Researcher: The target is a lipid/polyisoprenoid-binding YceI-like domain-containing protein from Cyclobacteriaceae.

Target sequence: MKRFILFIFFWLMAIGGYAQNLQSESGYIKFFSSALIEDITAENEQASALFNLKTGEVVFLIPIAGFEFRKSLMQEHFNENYMESDIYPEAYFKGKISGFDPSQPENNAIAEGELTIHGVSSEVKIPGKLFFIDGQVRMESVFDVKLEDYQIEIPKLMFQKIAEVVEVTVRFEFQNKE

Starting binder: RRRRRRRRRQRVIASLESDDEVEEYERRRREAALALAAEAMERHAEGGGDGFDIEDDIDKADELWEAYYASQ

A model of the two together, with the target as the first chain:
């Protein structure tokens, strides 16, 4: 009986290990760039995230080819000329989110870590919001990305160009299955 | 040198016959990388391991899926 109870406890700990990381159910990224003729926006609904509530550790993985543009020519240029997505197919972030309390429905938080875009890594500190509502966790942030920091060249011969600094909006949703 | 492993993805894609197969391969590759990262994050949270590096997890995922498709 005592050995059987130890086996059950071990199984519960193993199951609990799987629940320590939240995997995103949806990941949305939008970027906005001012441009000469009309502003350029792109949306990506294929992004994924992992978030550990115990440690605050977080990973984001963004397929660059998942960005959708209104104009297919701009999407082609983005992938081929700006991002080189055949060489650098993902952007990713590894870091830690701090400043949150899961007992509070709304939190201001800060993500600190390494953001890699176009194969170039930069240390960043990005403020955002965390929501703990109805067994869900939602992350939201708006921040700027300077293309030069990631060695992304702006093609000189294009009439419509992505700006040197773009505004990024992110929203991720996780199920908190305690 | 590990730089040549990045060309592994391109070789797999060239061996596939349709856009649907390429999309499935890319999805599998990313899912494998996330699973490796999740495992490393759990070990680190439990006080074990040396931490994790998502780039290494991506490289490992690419290597595993290349071996799988080469065996087809």
């Amino acid at each position: 009986m005592k050995r059987f109870i130890l086996f059950i406890f071990f199984w519960l700990m193993a199951i609990g290990g799987y629940a320590q990381n939240l995997q995103s159910e949806s990941g949305y990224i939008k970027f906005f760039s001012s441009a000469l003729i009309e502003d350029i926006t792109a949306e990506n609904e294929q992004a994924s995230a992992l978030f550990n509530l115990k440690t605050g550790e977080v990973v984001f993985l963004i397929p660059i080819a998942g960005f959708e543009f209104r104009k297919s020519l701009m999407q082609e240029h983005f992938n081929e000329n700006y991002m080189e997505s055949d060489i650098y197919p993902e952007a990713y972030f590894k870091g830690k989110i701090s400043g949150f309390d899961p007992s509070q429905p709304e939190n201001n938080a800060i993500a600190e870590g390494e953001l890699t875009i176009h194969g170039v890594s930069s240390e960043v500190k990005i403020p955002g919001k965390l929501f703990f509502i109805d067994g869900q966790v939602r992350m939201e942030s708006v921040f700027d990305v300077k293309l030069e920091d990631y060695q992304i060249e702006i093609p000189k011969l294009m009439f419509q160009k992505i700006a040197e600094v773009v505004e990024v909006t992110v929203r991720f949703e996780f199920q908190n299955k305690e | 040198r590990r730089r040549r492993r990045r060309r592994r993805r391109q070789r797999v894609i060239a061996s596939l016959e349709s856009d649907d197969e390429v999309e499935e391969y890319e999805r599998r590759r990313r899912e494998a990388a996330l699973a490796l990262a999740a495992e490393a994050m759990e070990r680190h949270a439990e006080g074990g391991g040396d931490g994790f590096d998502i780039e290494d997890d991506i490289d490992k995922a690419d290597e595993l899926w290349e071996a799988y498709y080469a065996s087809q």

Modeller: All structures and binding effects here come from computation, not measurement.

Researcher: The first mutant combines R6W, E42S, A45N and I58Y. Beforehand, binder R6 has no steady contact, E42 and A45 only graze the target, and I58 rests on target Y92. How does it fare?

Modeller: It is far inferior to the starting binder by the score and is dropped. The new W6, S42 and N45 hydrogen-bond to the target's D86 backbone, N21 and Q20, respectively, while binder Y58 leaves target Y92 for L61 and E90. Lost packing may outweigh the added bonds, but no single swap can be blamed.

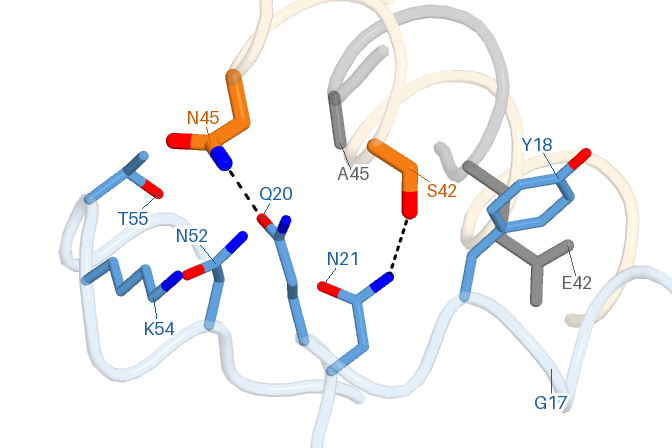
Binder swaps A45N and E42S near target Q20, N21 and T55, with old side chains gray, new ones orange and target residues blue. The close-ups each come from a single predicted structure, whose polar contacts are dashed; a bond that most other predictions lack is treated as absent in the text.

Researcher: What about R2A? This arginine in the binder's first helix has no steady partner.

Modeller: By the score it is far superior, and becomes the best design so far. Binder A2 lies against target Y88, while binder R6 and R30 gain contacts with target D86 and E90, respectively. Removing a long, charged side chain from an arginine-rich stretch may help the helix settle.

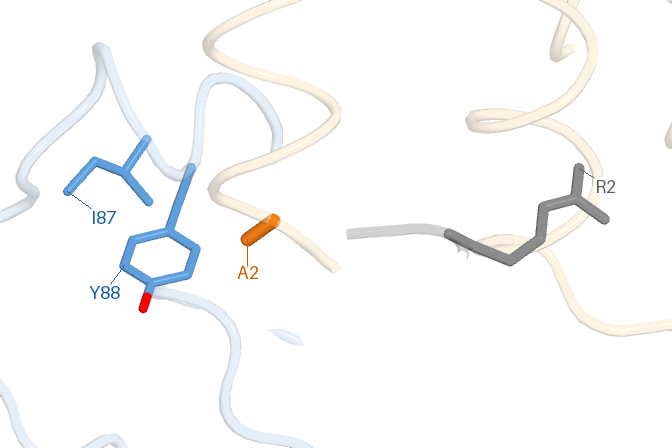
Binder swap R2A near target I87 and Y88, with the old binder laid onto the new pose.

Researcher: And G51D, at a binder loop glycine with no lasting contact?

Modeller: The score is about level, so it is not kept. The aspartate forms a salt bridge with target K94. Its benefit may be offset by the cost of drawing charges away from water or restricting the loop.

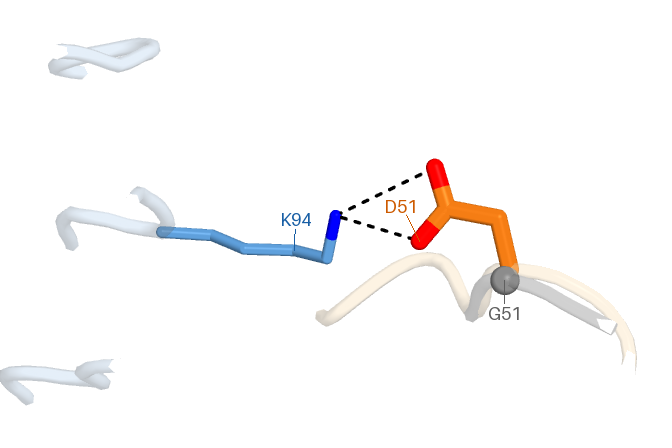
Binder swap G51D beside target K94.

Researcher: Next come H44K, E46N, G51D and W65I together. Binder H44, in the second helix, hydrogen-bonds to target E57; the others have no steady contacts.

Modeller: This mutant is superior by the score, and all four swaps carry forward. Binder K44 forms a salt bridge with target E57, and binder D51 with target K94, though each also sits near a like charge. Binder N46 and I65 stay unengaged. Since G51D alone changes little, the two new charges may work as a pair, but the other swaps could also contribute.

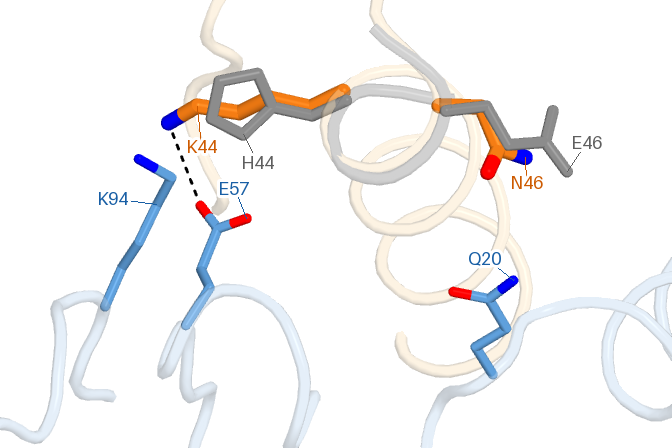
Binder swaps H44K and E46N with target Q20, E57 and K94.

Researcher: How about R30H with G49I? Binder R30, in the second helix, leans on target P63, while loop residue G49 has no regular partner.

Modeller: The pair is superior by the score, giving a new best design so far. Binder H30 keeps target P63, adds L61 and hydrogen-bonds to S48; binder I49 makes no steady contact. A compact, polar ring plausibly suits this mixed hydrophobic and polar patch, although its effect is not isolated.

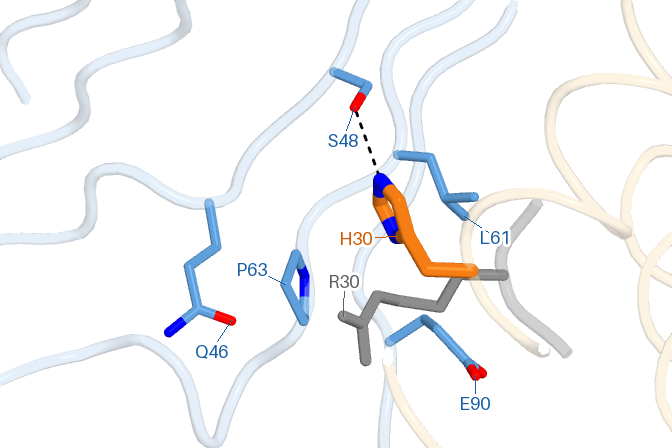
Binder swap R30H among target S48, L61 and P63.

Researcher: Take A2R, E31K, K44H and F52Y. Binder A2 touches target Y88, binder E31 has no steady contact, and binder K44 pairs with target E57. The binder's loop residue F52 lies against target V59 and K94, with a backbone hydrogen bond to the latter.

Modeller: The result is far inferior by the score and is discarded. Binder Y52 keeps the same contacts, K31 stays unengaged, and H44 trades the salt bridge for a hydrogen bond. Binder R2 still touches target Y88 and bonds to the G119 backbone, so touching Y88 cannot alone explain alanine's earlier advantage. Undoing R2A is a likely contributor, but the swaps cannot be separated here.

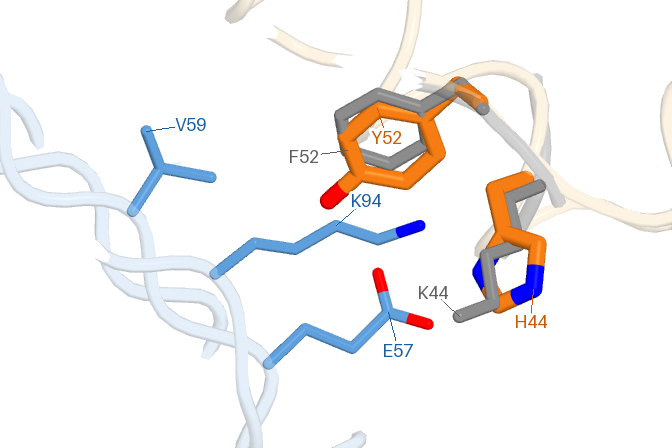
Binder swaps F52Y and K44H with target E57, V59 and K94.

Researcher: What does E42Y do? This glutamate in the binder's second helix now rests against target A19.

Modeller: It leaves the score essentially unchanged and is not adopted. Tyrosine meets target Q20 instead, and binder M41 loses target N52. The ring seems only to exchange one peripheral contact for another.

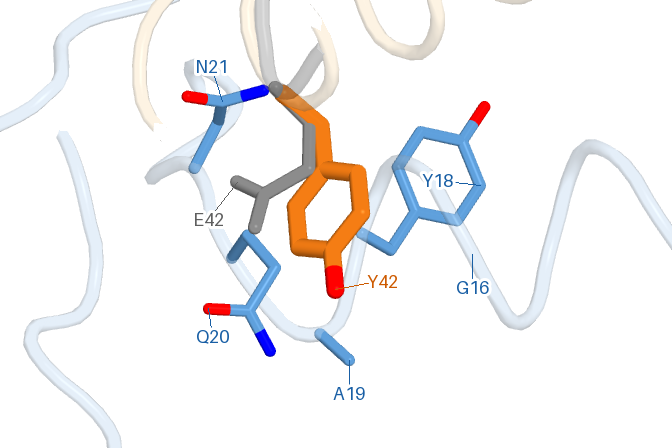
Binder swap E42Y near target A19, Q20 and N21.

Researcher: And L34V? In the same helix, binder L34 sits against target Q23, S48 and L50.

Modeller: That is inferior by the score, so leucine stays. Valine keeps target S48 and reaches L61, but loses Q23 and L50. The backbone hydrogen bond from binder A38 to target N21 also disappears. The shorter, beta-branched side chain probably fills this site less well.

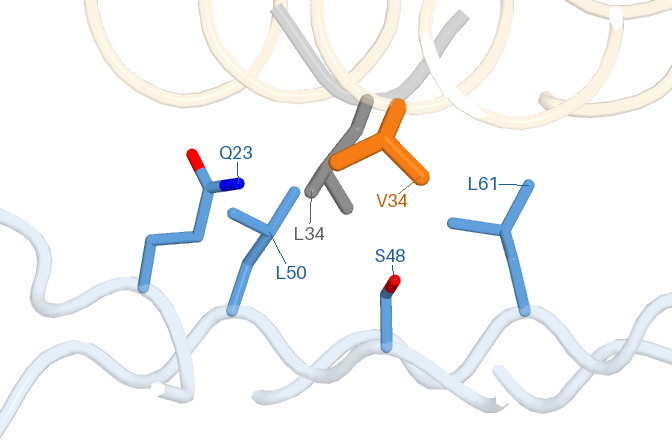
Binder swap L34V with target Q23, S48, L50 and L61.

Researcher: Consider M41L, F52E, L64F and Y68L. Binder M41, in the second helix, spans target N21, L50, F51, N52 and E57, and binder F52 covers target V59 and K94. In the binder's third helix, L64 grazes target I8 and Y68 touches target F9.

Modeller: By the score this mutant is far inferior, and it is set aside. The binder shifts position. Its L41 reaches only target L50 and V59, while its E52 gains a salt bridge to target K94 but loses V59. Neither third-helix replacement holds a contact. Reduced hydrophobic packing is a plausible cause, though each swap's share is unknown.

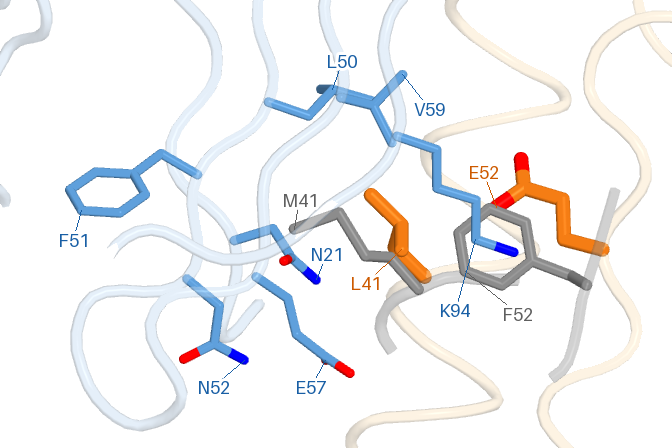
Binder swaps M41L and F52E with target L50, E57, V59 and K94.

Researcher: What of E31Y, L34N, M41S and F52W? Binder E31 has no steady partner, L34 and M41 share target L50, and binder F52 lies on target V59 and K94.

Modeller: It is far inferior by the score, and nothing carries forward. The prediction cannot place the binder reliably, so new contacts cannot be described. Making two hydrophobic residues polar may remove important packing, but the aromatic swaps could matter too.

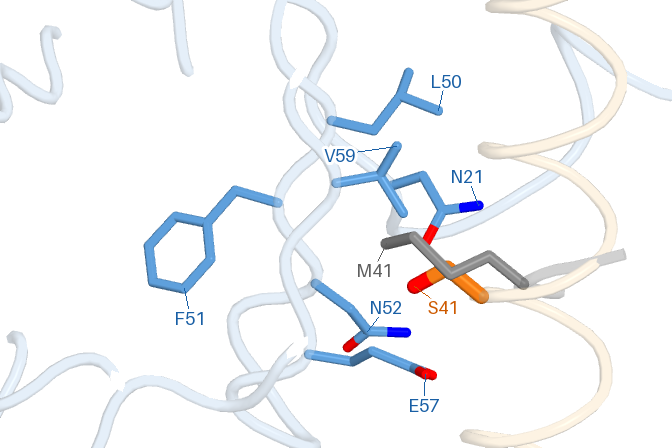
Binder swap M41S near target N21, L50 and E57, with the mutant laid onto the earlier design's pose.

Researcher: How does I58P fare? Binder I58, in the third helix, contacts target E90 and Y92.

Modeller: Proline is far inferior by the score, so isoleucine remains. It holds no steady contact, and binder A2 and R6 also lose packing contacts. Proline lacks the backbone hydrogen that helices use for bonding, so it may distort the helix as well as give up target Y92.

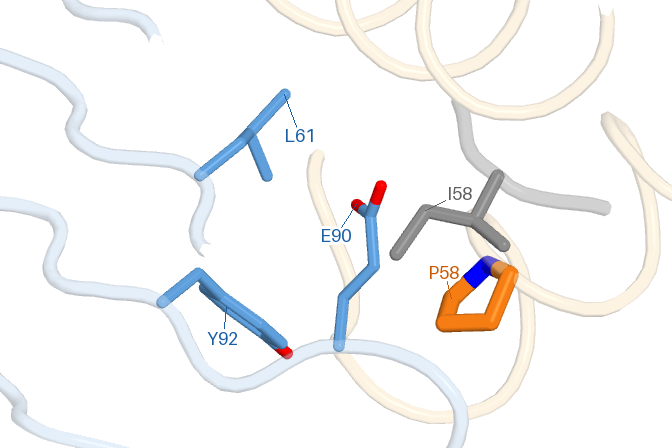
Binder swap I58P with target L61, E90 and Y92.

Researcher: And E31T with Y68F? Binder E31 is unengaged, while Y68 rests on target F9.

Modeller: The score hardly moves, and neither swap is kept. Neither new residue has a steady partner, and binder E39 loses target I15. These contacts near the target's N-terminus appear to contribute little.

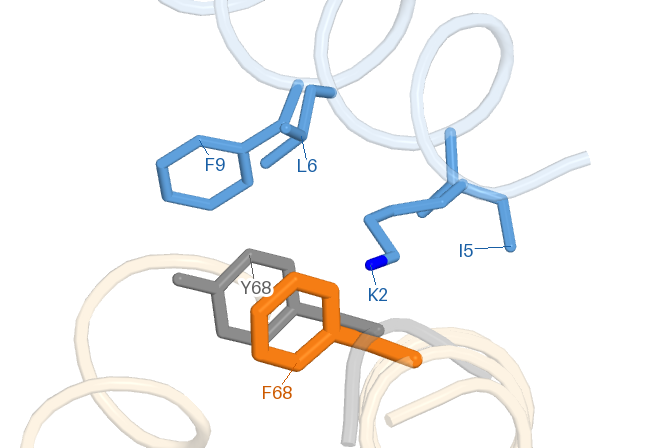
Binder swap Y68F near target I5, L6 and F9.

Researcher: What about L64K, where the binder's leucine just brushes target I8?

Modeller: It roughly ties with the best design so far, which stands. Lysine finds no lasting contact, and binder E39 and E42 lose target I15 and A19, respectively. The position probably tolerates a charge because it lies at the interface's edge.

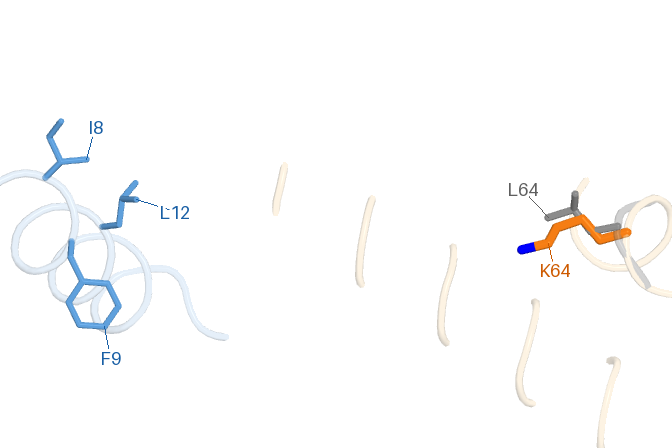
Binder swap L64K near target I8, F9 and L12.

Researcher: And I54L? Binder I54, in the third helix, nestles against target V59, Y92 and K94.

Modeller: The two are comparable by the score, so isoleucine is retained. Leucine loses target K94 but keeps V59 and Y92, suggesting that a similarly sized hydrophobic side chain supplies the packing that matters.

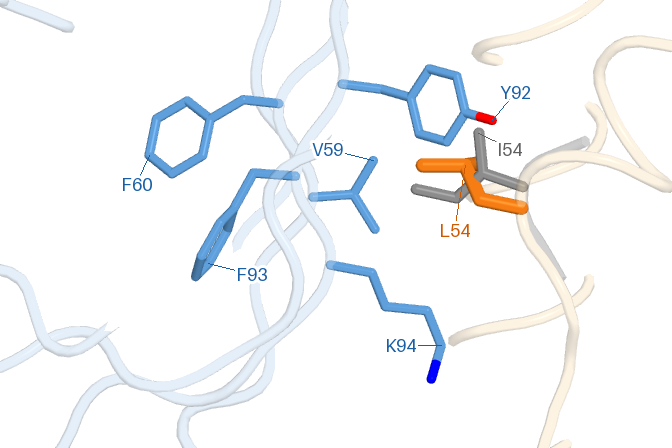
Binder swap I54L with target V59, Y92 and K94.

Researcher: What happens with A67F? This alanine in the binder's third helix has no steady target contact.

Modeller: There is no appreciable change by the score, and alanine stays. Phenylalanine also finds no partner, so its extra bulk presumably adds nothing to the interface.

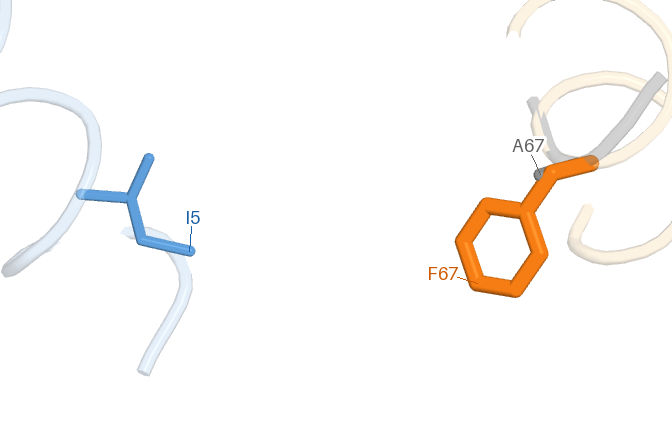
Binder swap A67F near target I5.

Researcher: Which design is best overall?

Modeller: The one carrying R2A, R30H, H44K, E46N, G49I, G51D and W65I. It is far superior to the start by the score, and its interface is predicted with confidence.

Final binder: RARRRRRRRQRVIASLESDDEVEEYERRRHEAALALAAEAMERKANGGIDDFDIEDDIDKADELIEAYYASQ

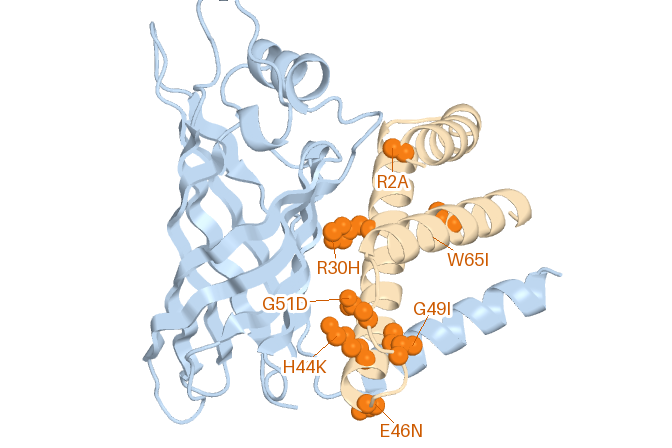
The whole final complex, with the target pale blue, the binder pale orange and side chains that differ from the start as orange spheres.

Researcher: What does this target want from a binder?

Modeller: The predictions favor hydrophobic packing across the target's strands: binder L34 and M41 on target L50, binder F52 on target V59, and binder I54 and I58 on target Y92. Single swaps support leucine over valine at binder position 34, and either isoleucine or leucine at 54. The evidence for 41 and 52 comes only from combined swaps.

Around that center, they favor alanine over arginine at binder position 2. Less certainly, they favor histidine at 30 against target S48, L61 and P63, and binder K44 and D51 opposite target E57 and K94. Binder R6, R9 and R29 supply polar contacts to target D86 and E90.

For predicted binding, avoid proline at binder position 58, and be wary of making 34, 41 or 52 polar. Extra hydrogen bonds and salt bridges do not appear to make up for lost packing, and the swaps tried at peripheral binder positions 42, 64, 67 and 68 bring no predicted gain.